# Design review: a minibinder against a glutaredoxin domain-containing protein

The target is a glutaredoxin domain-containing protein.

Target sequence: MKVEIYGKENCPHCKNAVQLCEMRGLEYYYYDVSDQETGMELITELTNRIGTRPKSVPQIFIDNQHVGGYTQFHCALDAARNM

Starting binder: SWEKIKKIYFEFLDEILEAIEKLSSNPELKKLYNKNKKFMKEFFEKNDGEMRNFVIMFAEAFVEKVGKLGNPELEKEAKKKFEEFLEKVKSQ

Structure prediction before any mutation:
């Protein structure tokens, strides 16, 4: 299970998503969309992957599938645990 | 509107440059300002009003970097200008 998090610094929901990955021992990658070297390319990539312009962070993927923000991520992980 | 947000943003950026020039001699601050200005010009060209929250996020990140490279007086002034920027954007 591979998690990708598009986020920024000083983002409580982004921090919570990372914490959840660490507590569950998940492989995750964090992409900082506010980085002035890479942020433009990351936003372009994110837009293409979700099919619309993102209105907020975090935007989270599990195994290349967009699950949404933190609440959707937490719910998706809970559903997988209860299977 | 997106054009009004763009105008408000670059007026905010001009105020930060004025603060940098008044309150610091660190040449890295002007390099940071120039890099940020170039990035935001491209961002406004490639996007529209659906991305207004990202403009706010980028402004906040820029002010944080200015404070870290600057000094307490510059940090205080930059945070003040950011709050004024936020109020103007919220009224749009």
């Amino acid at each position: 299970m591979k998690v990708e998090i598009y986020g920024k610094e000083n983002c409580p929901h982004c921090k919570n998503a990372v914490q959840l990955c660490e507590m569950r021992g998940l492989e995750y990658y964090y992409y900082d969309v506010s980085d002035q070297e890479t942020g433009m390319e990351l936003i372009t990539e994110l837009t293409n992957r979700i099919g619309t312009r993102p209105k907020s962070v975090p935007q989270i993927f599990i195994d290349n599938q967009h699950v949404g923000g933190y609440t959707q991520f937490h719910c998706a992980l809970d559903a997988a645990r209860n299977m | 509107s997106w054009e009004k947000i763009k105008k408000i943003y670059f007026e905010f950026l001009d105020e930060i440059l004025e603060a940098i020039e008044k309150l610091s001699s660190n040449p890295e601050l002007k390099k940071l300002y120039n890099k940020n200005k170039k990035f935001m010009k491209e961002f406004f060209e490639k996007n529209d009003g659906e991305m207004r929250n990202f403009v706010i996020m980028f402004a906040e990140a820029f002010v944080e970097k200015v404070g870290k490279l600057g000094n307490p007086e510059l940090e205080k002034e930059a945070k003040k200008k950011f709050e004024e920027f936020l109020e103007k954007v919220k009224s749009q």

Every structure described here, and every gain, loss or lack of change in binding, is a computational estimate rather than a measurement.

## Around target S34, Q36 and R53

The first design carries A61S in binder helix 3, where the alanine only grazes target S34. Placed in the starting binder, it shifts predicted binding favorably, and this design becomes the running best. The serine is just as lightly engaged with S34, while farther off, binder E50 comes to rest against target R53. The local contacts do not explain the gain.

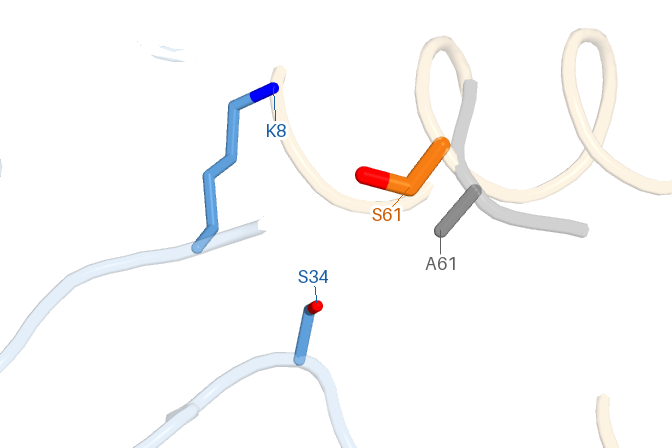
A61S near target K8 and S34, with the old side chain in gray, the new one in orange and target residues in blue. Dashes in these pictures mark polar contacts in a single prediction; the description keeps to bonds found in a majority of the models.

Next, L32Y+N47F is examined. Binder L32 in helix 2 brushes target Q36, and N47 in the following loop hydrogen-bonds to target R53. Predicted binding is enhanced, and both mutations are kept. Y32 lies against Q36, F47 trades the hydrogen bond for packing with target I43 and R53, and binder K46 reaches target M40. The rings may bury more surface, but neither can be credited alone.

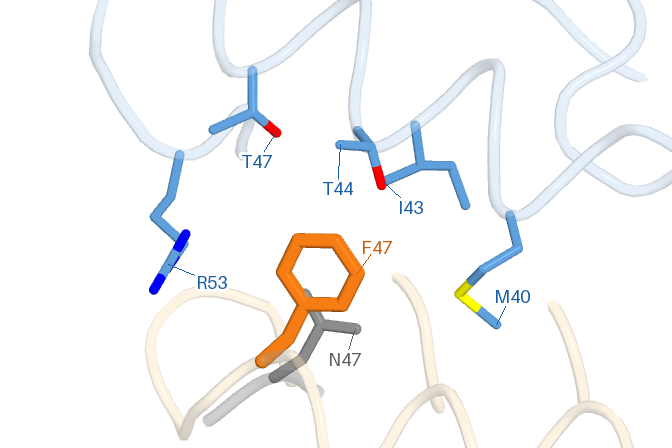
N47F among target M40, I43, T44, T47 and R53.

N36D replaces a helix 2 amide that hydrogen-bonds to target Q36. With it, computed binding comes out stronger than for the running best, so it is carried forward. The aspartate loses that bond and keeps only a glancing contact with Q36, which leaves the improvement unexplained.

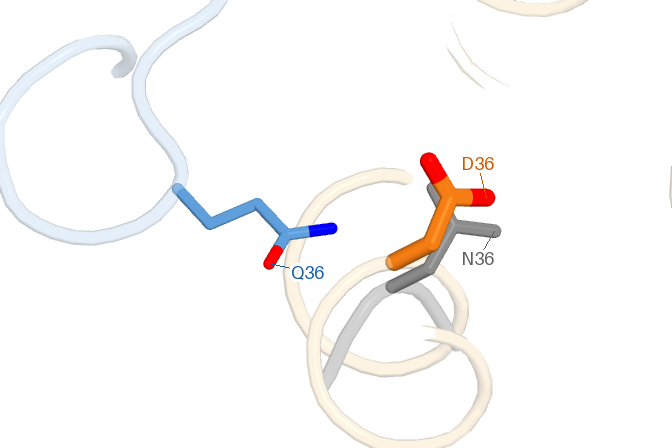
N36D beside target Q36.

## The patch around target I43 and P54

K35I+F54Y+F58V alters binder K35, which forms a salt bridge with target E37, and two helix 3 rings: F54 lies along target P54 through V57, and F58 covers target S34 and I43. If the binder undergoes these mutations, its complex is expected to form far less readily, so they are dropped. No reliable bound arrangement emerges. A lost salt bridge, a buried hydroxyl or the space left by valine could each contribute.

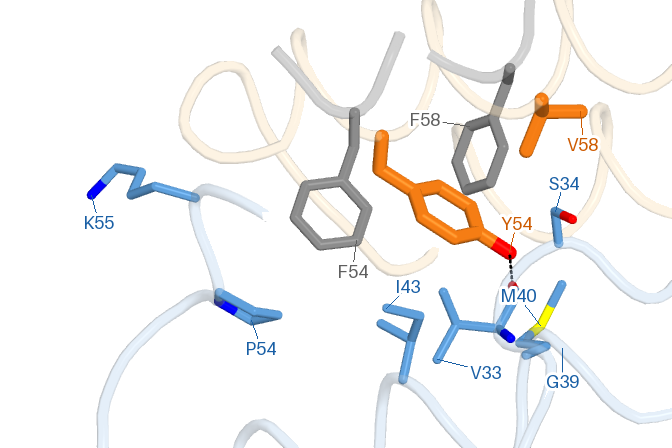
F54Y+F58V with target V33, S34, G39, M40, I43, P54 and K55.

L23Y+M51W changes binder L23, a helix 1 residue with no persistent target contact, and loop residue M51, which rests on target R53 and P54. This mutant is predicted to bind less avidly than the running best and is set aside. W51 extends its reach to target I43, binder F47 meets target M40, and binder E50 gains a backbone hydrogen bond to R53. However, binder D48 loses its salt bridge to R53, and binder F54 leaves target K55 and S56. Either those losses or a disturbance of the binder's fold by Y23 might be responsible.

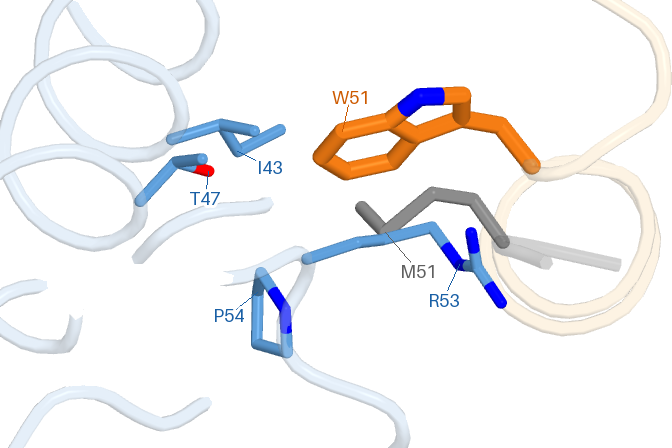
M51W against target I43, T47, R53 and P54.

G49S+M51W+E64L combines the same methionine replacement with changes at binder G49, which has no lasting target contact, and E64, which lies against target N10 and hydrogen-bonds to it. Placed in the running best, the set shifts modelled binding favorably and is adopted.

W51 again spans target I43, R53 and P54, with the same gains at binder F47 and E50 and the same loss at D48. S49 stays off the target, L64 skims target E9 and N10, and binder M57 reaches target S34. Binder Y32 and F47 ease away from target Q36 and I43, respectively. Removing an acid near E9 may relieve repulsion, though no mutation is isolated. The contrast with the previous design casts some suspicion on L23Y.

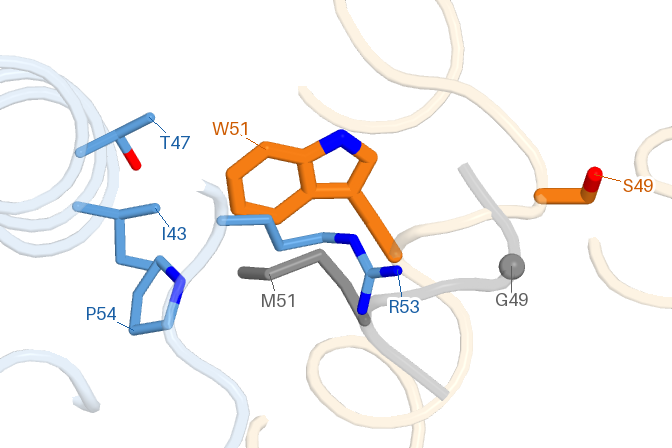
G49S+M51W with target I43, T47, R53 and P54.

F58Q is examined alone, replacing the binder ring that covers target S34 and I43. Predicted binding is greatly diminished, and phenylalanine stays. The mutant cannot be positioned on the target with confidence. A flexible, polar amide is probably a poor substitute for a broad nonpolar face beside I43.

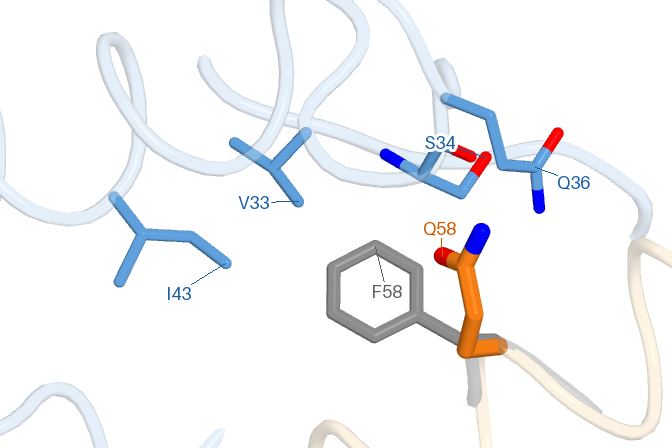
F58Q laid onto the earlier design's pose, with target V33, S34, Q36 and I43.

## The charged and polar edges

Y32E+E50L changes binder Y32, now only brushing target Q36, and E50, which holds target R53 through a salt bridge and a backbone hydrogen bond. With this pair, computed binding comes out far weaker than for the running best, and neither is kept. There is no trustworthy complex to inspect. Leucine cannot pair with arginine's charge, but the new glutamate could also be at fault, perhaps by unsettling helix 2.

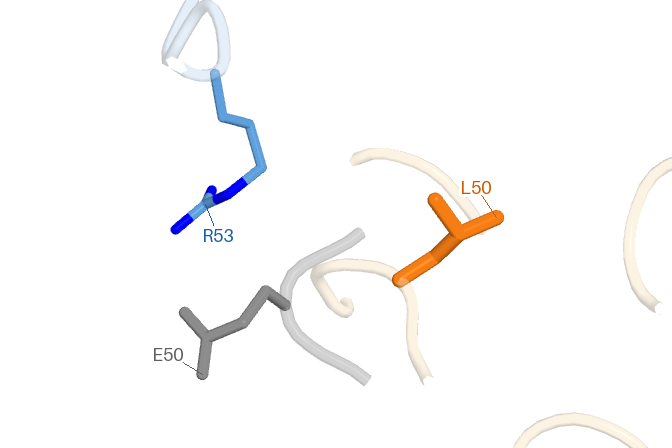
E50L laid onto the earlier design's pose, beside target R53.

E42D+E50K+K68E affects binder E42, which leans on target M40, along with E50 and K68, which form salt bridges with target R53 and E9, respectively. If the binder takes all three, the complex is predicted to form much less readily, so the running best stands.

The shorter D42 hardly reaches M40, K50 keeps the backbone bond but loses the salt bridge, and E68 sets a negative charge beside E9. Binder M57 loses target V33 and S34, and binder S61 loses a hydrogen bond to S34, while binder K46 and F47 add contacts on the target helix. Turning attractive charge pairs into repulsive ones is a likely cause, although the effects cannot be separated.

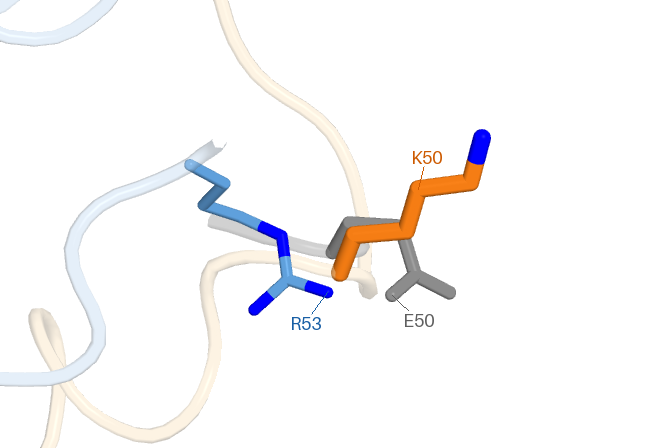
E50K beside target R53.

D36S replaces the binder aspartate that makes only faint contact with target Q36. The mutant is expected to bind more avidly than the running best and takes its place. S36 hydrogen-bonds to Q36, although the salt bridges from binder E50 to target R53 and binder E60 to target K8 disappear. A small, neutral hydroxyl may fit here more easily than either the acid or the original amide.

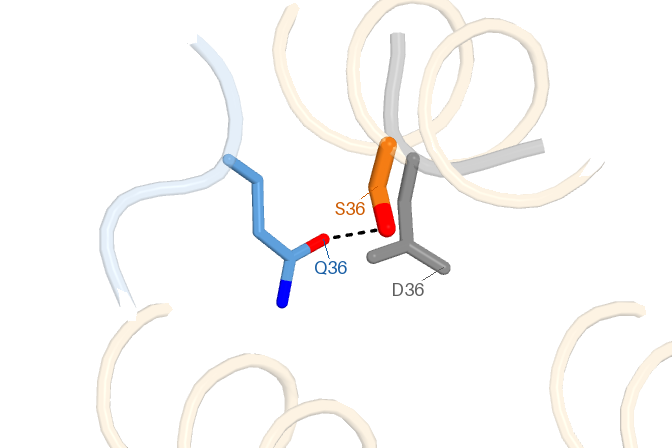
D36S beside target Q36.

## The loop at target S34 and the neighboring hydrophobic surface

S61D removes a binder hydroxyl that now hydrogen-bonds to the backbone of target S34. Introduced into the running best, it shifts predicted binding sharply for the worse and is discarded. D61 forms a salt bridge with target K8, and binder F47 regains target I43. The S34 bond is gone, however, as are the contacts of binder M57 with target V33 and S34 and the backbone hydrogen bond between binder F58 and target Q36. The larger, charged group appears to spoil a close fit that the salt bridge cannot make up for.

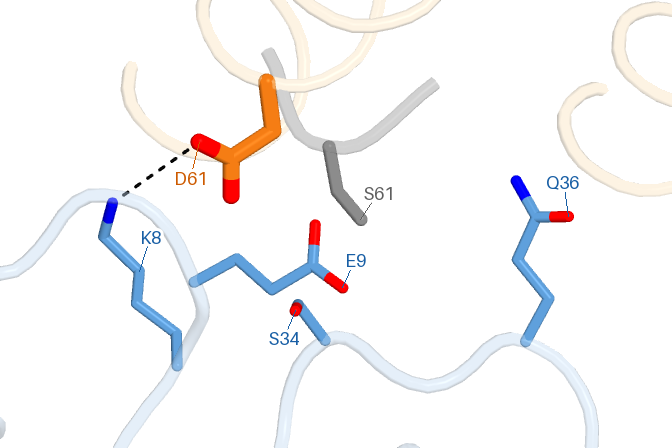
S61D among target K8, E9, S34 and Q36.

The next design examines F58N+L64S+K68R, all in helix 3. Binder F58 contacts target S34, Q36 and I43, L64 lies against target E9 and N10, and K68 pairs with E9. Modelled binding is severely diminished, and the set is rejected. No dependable binding geometry is found. Loss of the ring is a plausible cause given F58Q, but the other mutations may add to it.

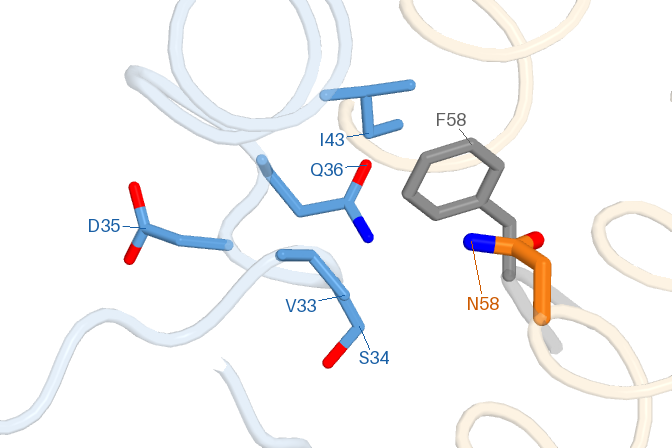
F58N with target V33, S34, D35, Q36 and I43.

E42Y+F43N+F58Y changes that same ring, together with binder E42 and F43, both resting on target M40. With these mutations, predicted binding comes out much weaker than for the running best, which is retained. Y42 and N43 still touch M40. Y58 keeps S34 and the backbone bond to Q36 and adds a hydrogen bond to the backbone of target V33, but it loses I43. Binder E50 and E60 recover their salt bridges. Reduced nonpolar cover of M40 and I43 may outweigh these polar gains, though no single mutation can be blamed.

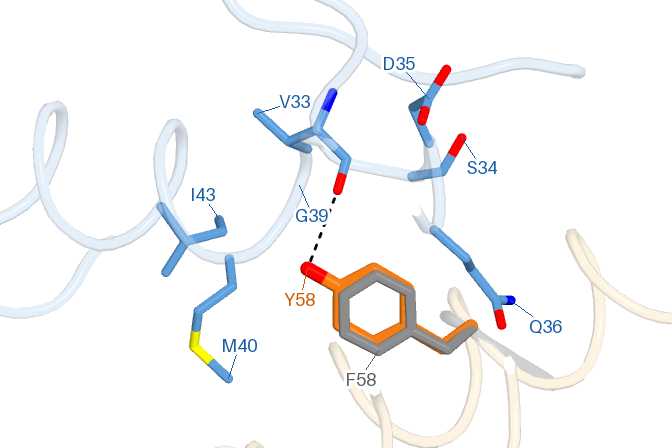
F58Y with target V33, S34, D35, Q36, G39, M40 and I43.

W51M restores the binder's original methionine where tryptophan spans target I43, R53 and P54. If the binder undergoes this reversion, the complex is expected to form far less readily, so W51 stays. Methionine keeps R53 and P54 but misses I43. Binder F47 moves from target M40 to I43 and binder E50 loses its backbone bond to R53, while binder D48 and N53 gain polar links to target R53 and K55, respectively. This isolates the value of tryptophan, whose broad ring probably fills the patch better, and suggests that L23Y was the liability in the earlier pair.

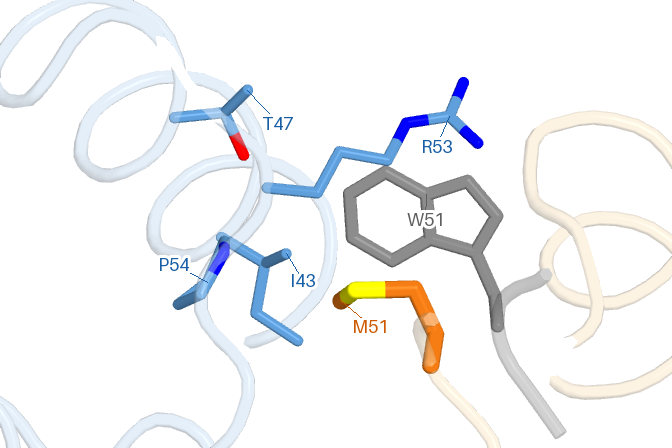
W51M against target I43, T47, R53 and P54.

## Binder helix 2 along target Q36 to M40

K35Q neutralizes the binder lysine that pairs with target E37. The mutant is predicted to bind about as well as the running best and is not carried forward. Q35 lies against E37 and hydrogen-bonds to the backbone of target Q36, which may compensate for the lost salt bridge.

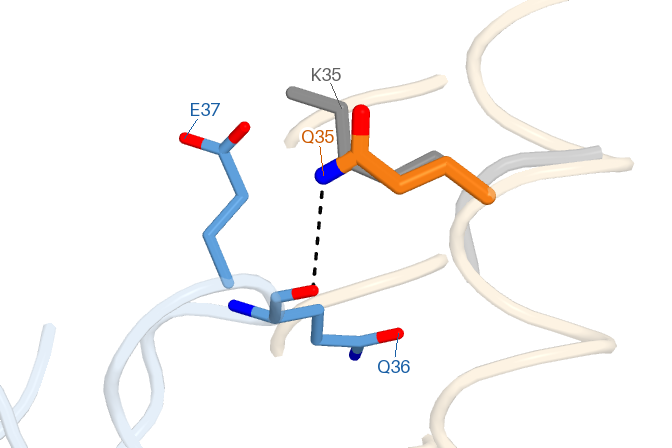
K35Q beside target Q36 and E37.

S36N returns the starting residue to the position where the binder's serine hydrogen-bonds to target Q36. Placed in the running best, it shifts computed binding unfavorably, and serine is kept. N36 both bonds to Q36 and presses against it, and binder E50 regains its salt bridge. Yet binder F39 loses target G39, and binder E60 loses a hydrogen bond to target N10. Since asparagine also trailed the similarly sized aspartate, neither size nor hydrogen bonding alone explains the order.

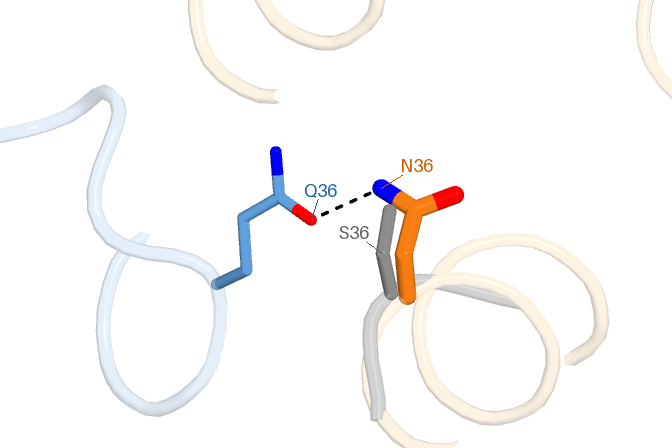
S36N beside target Q36.

Here F39V is examined, shrinking a binder ring that stretches across target Q36, E37, G39 and M40. Predicted binding is diminished, and the mutation is not adopted. Valine only grazes Q36, and binder S36 loses its hydrogen bond. Added contacts from binder Y32, E50 and S61 apparently cannot replace the ring's wide coverage of the start of the target helix.

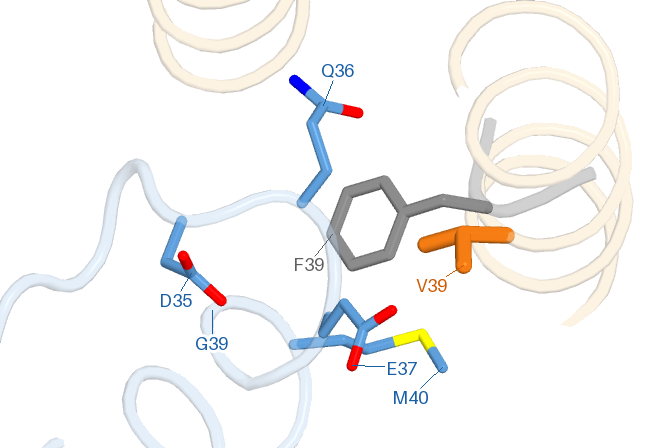
F39V with target D35, Q36, E37, G39 and M40.

## The whole interface

The best design overall is the one produced by D36S. Relative to the start it carries L32Y+N36S+N47F+G49S+M51W+A61S+E64L. Its predicted binding is far better, and its interface is modelled with confidence.

Final binder: SWEKIKKIYFEFLDEILEAIEKLSSNPELKKYYNKSKKFMKEFFEKFDSEWRNFVIMFAESFVLKVGKLGNPELEKEAKKKFEEFLEKVKSQ

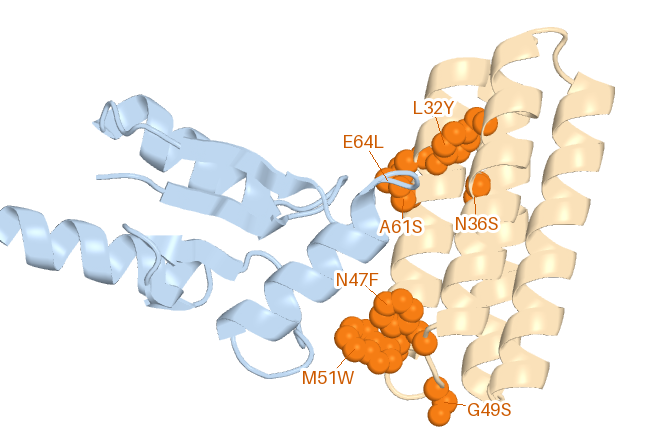
The final complex, with the target in pale blue, the binder in pale orange and side chains that differ from the start as orange spheres.

The predictions favor aromatic cover of target M40, I43 and P54. The clearest evidence is for tryptophan at binder position 51 and phenylalanine at 58, followed by phenylalanine at 39, each tested by a single mutation. Binder F43, F47 and F54 complete this surface, but were changed only alongside other residues.

Around that surface, the predictions favor small, neutral hydrogen-bonding side chains: serine at binder position 61 against the backbone of target S34, and serine at 36 against target Q36. Binder position 35 accepts lysine or glutamine. Combined mutations more tentatively support an acid at binder position 50 near target R53, with leucine at 64 and lysine at 68 near target E9.

They disfavor smaller side chains at binder positions 39 and 51, polar replacements at 58, aspartate at 61 and asparagine at 36, and probably also tyrosine at 23 and like charges facing target E9 or R53. Several designs gain a salt bridge and still lose predicted affinity, so preserving the aromatic packing and the close fit at target S34 appears to matter more than adding charge pairs.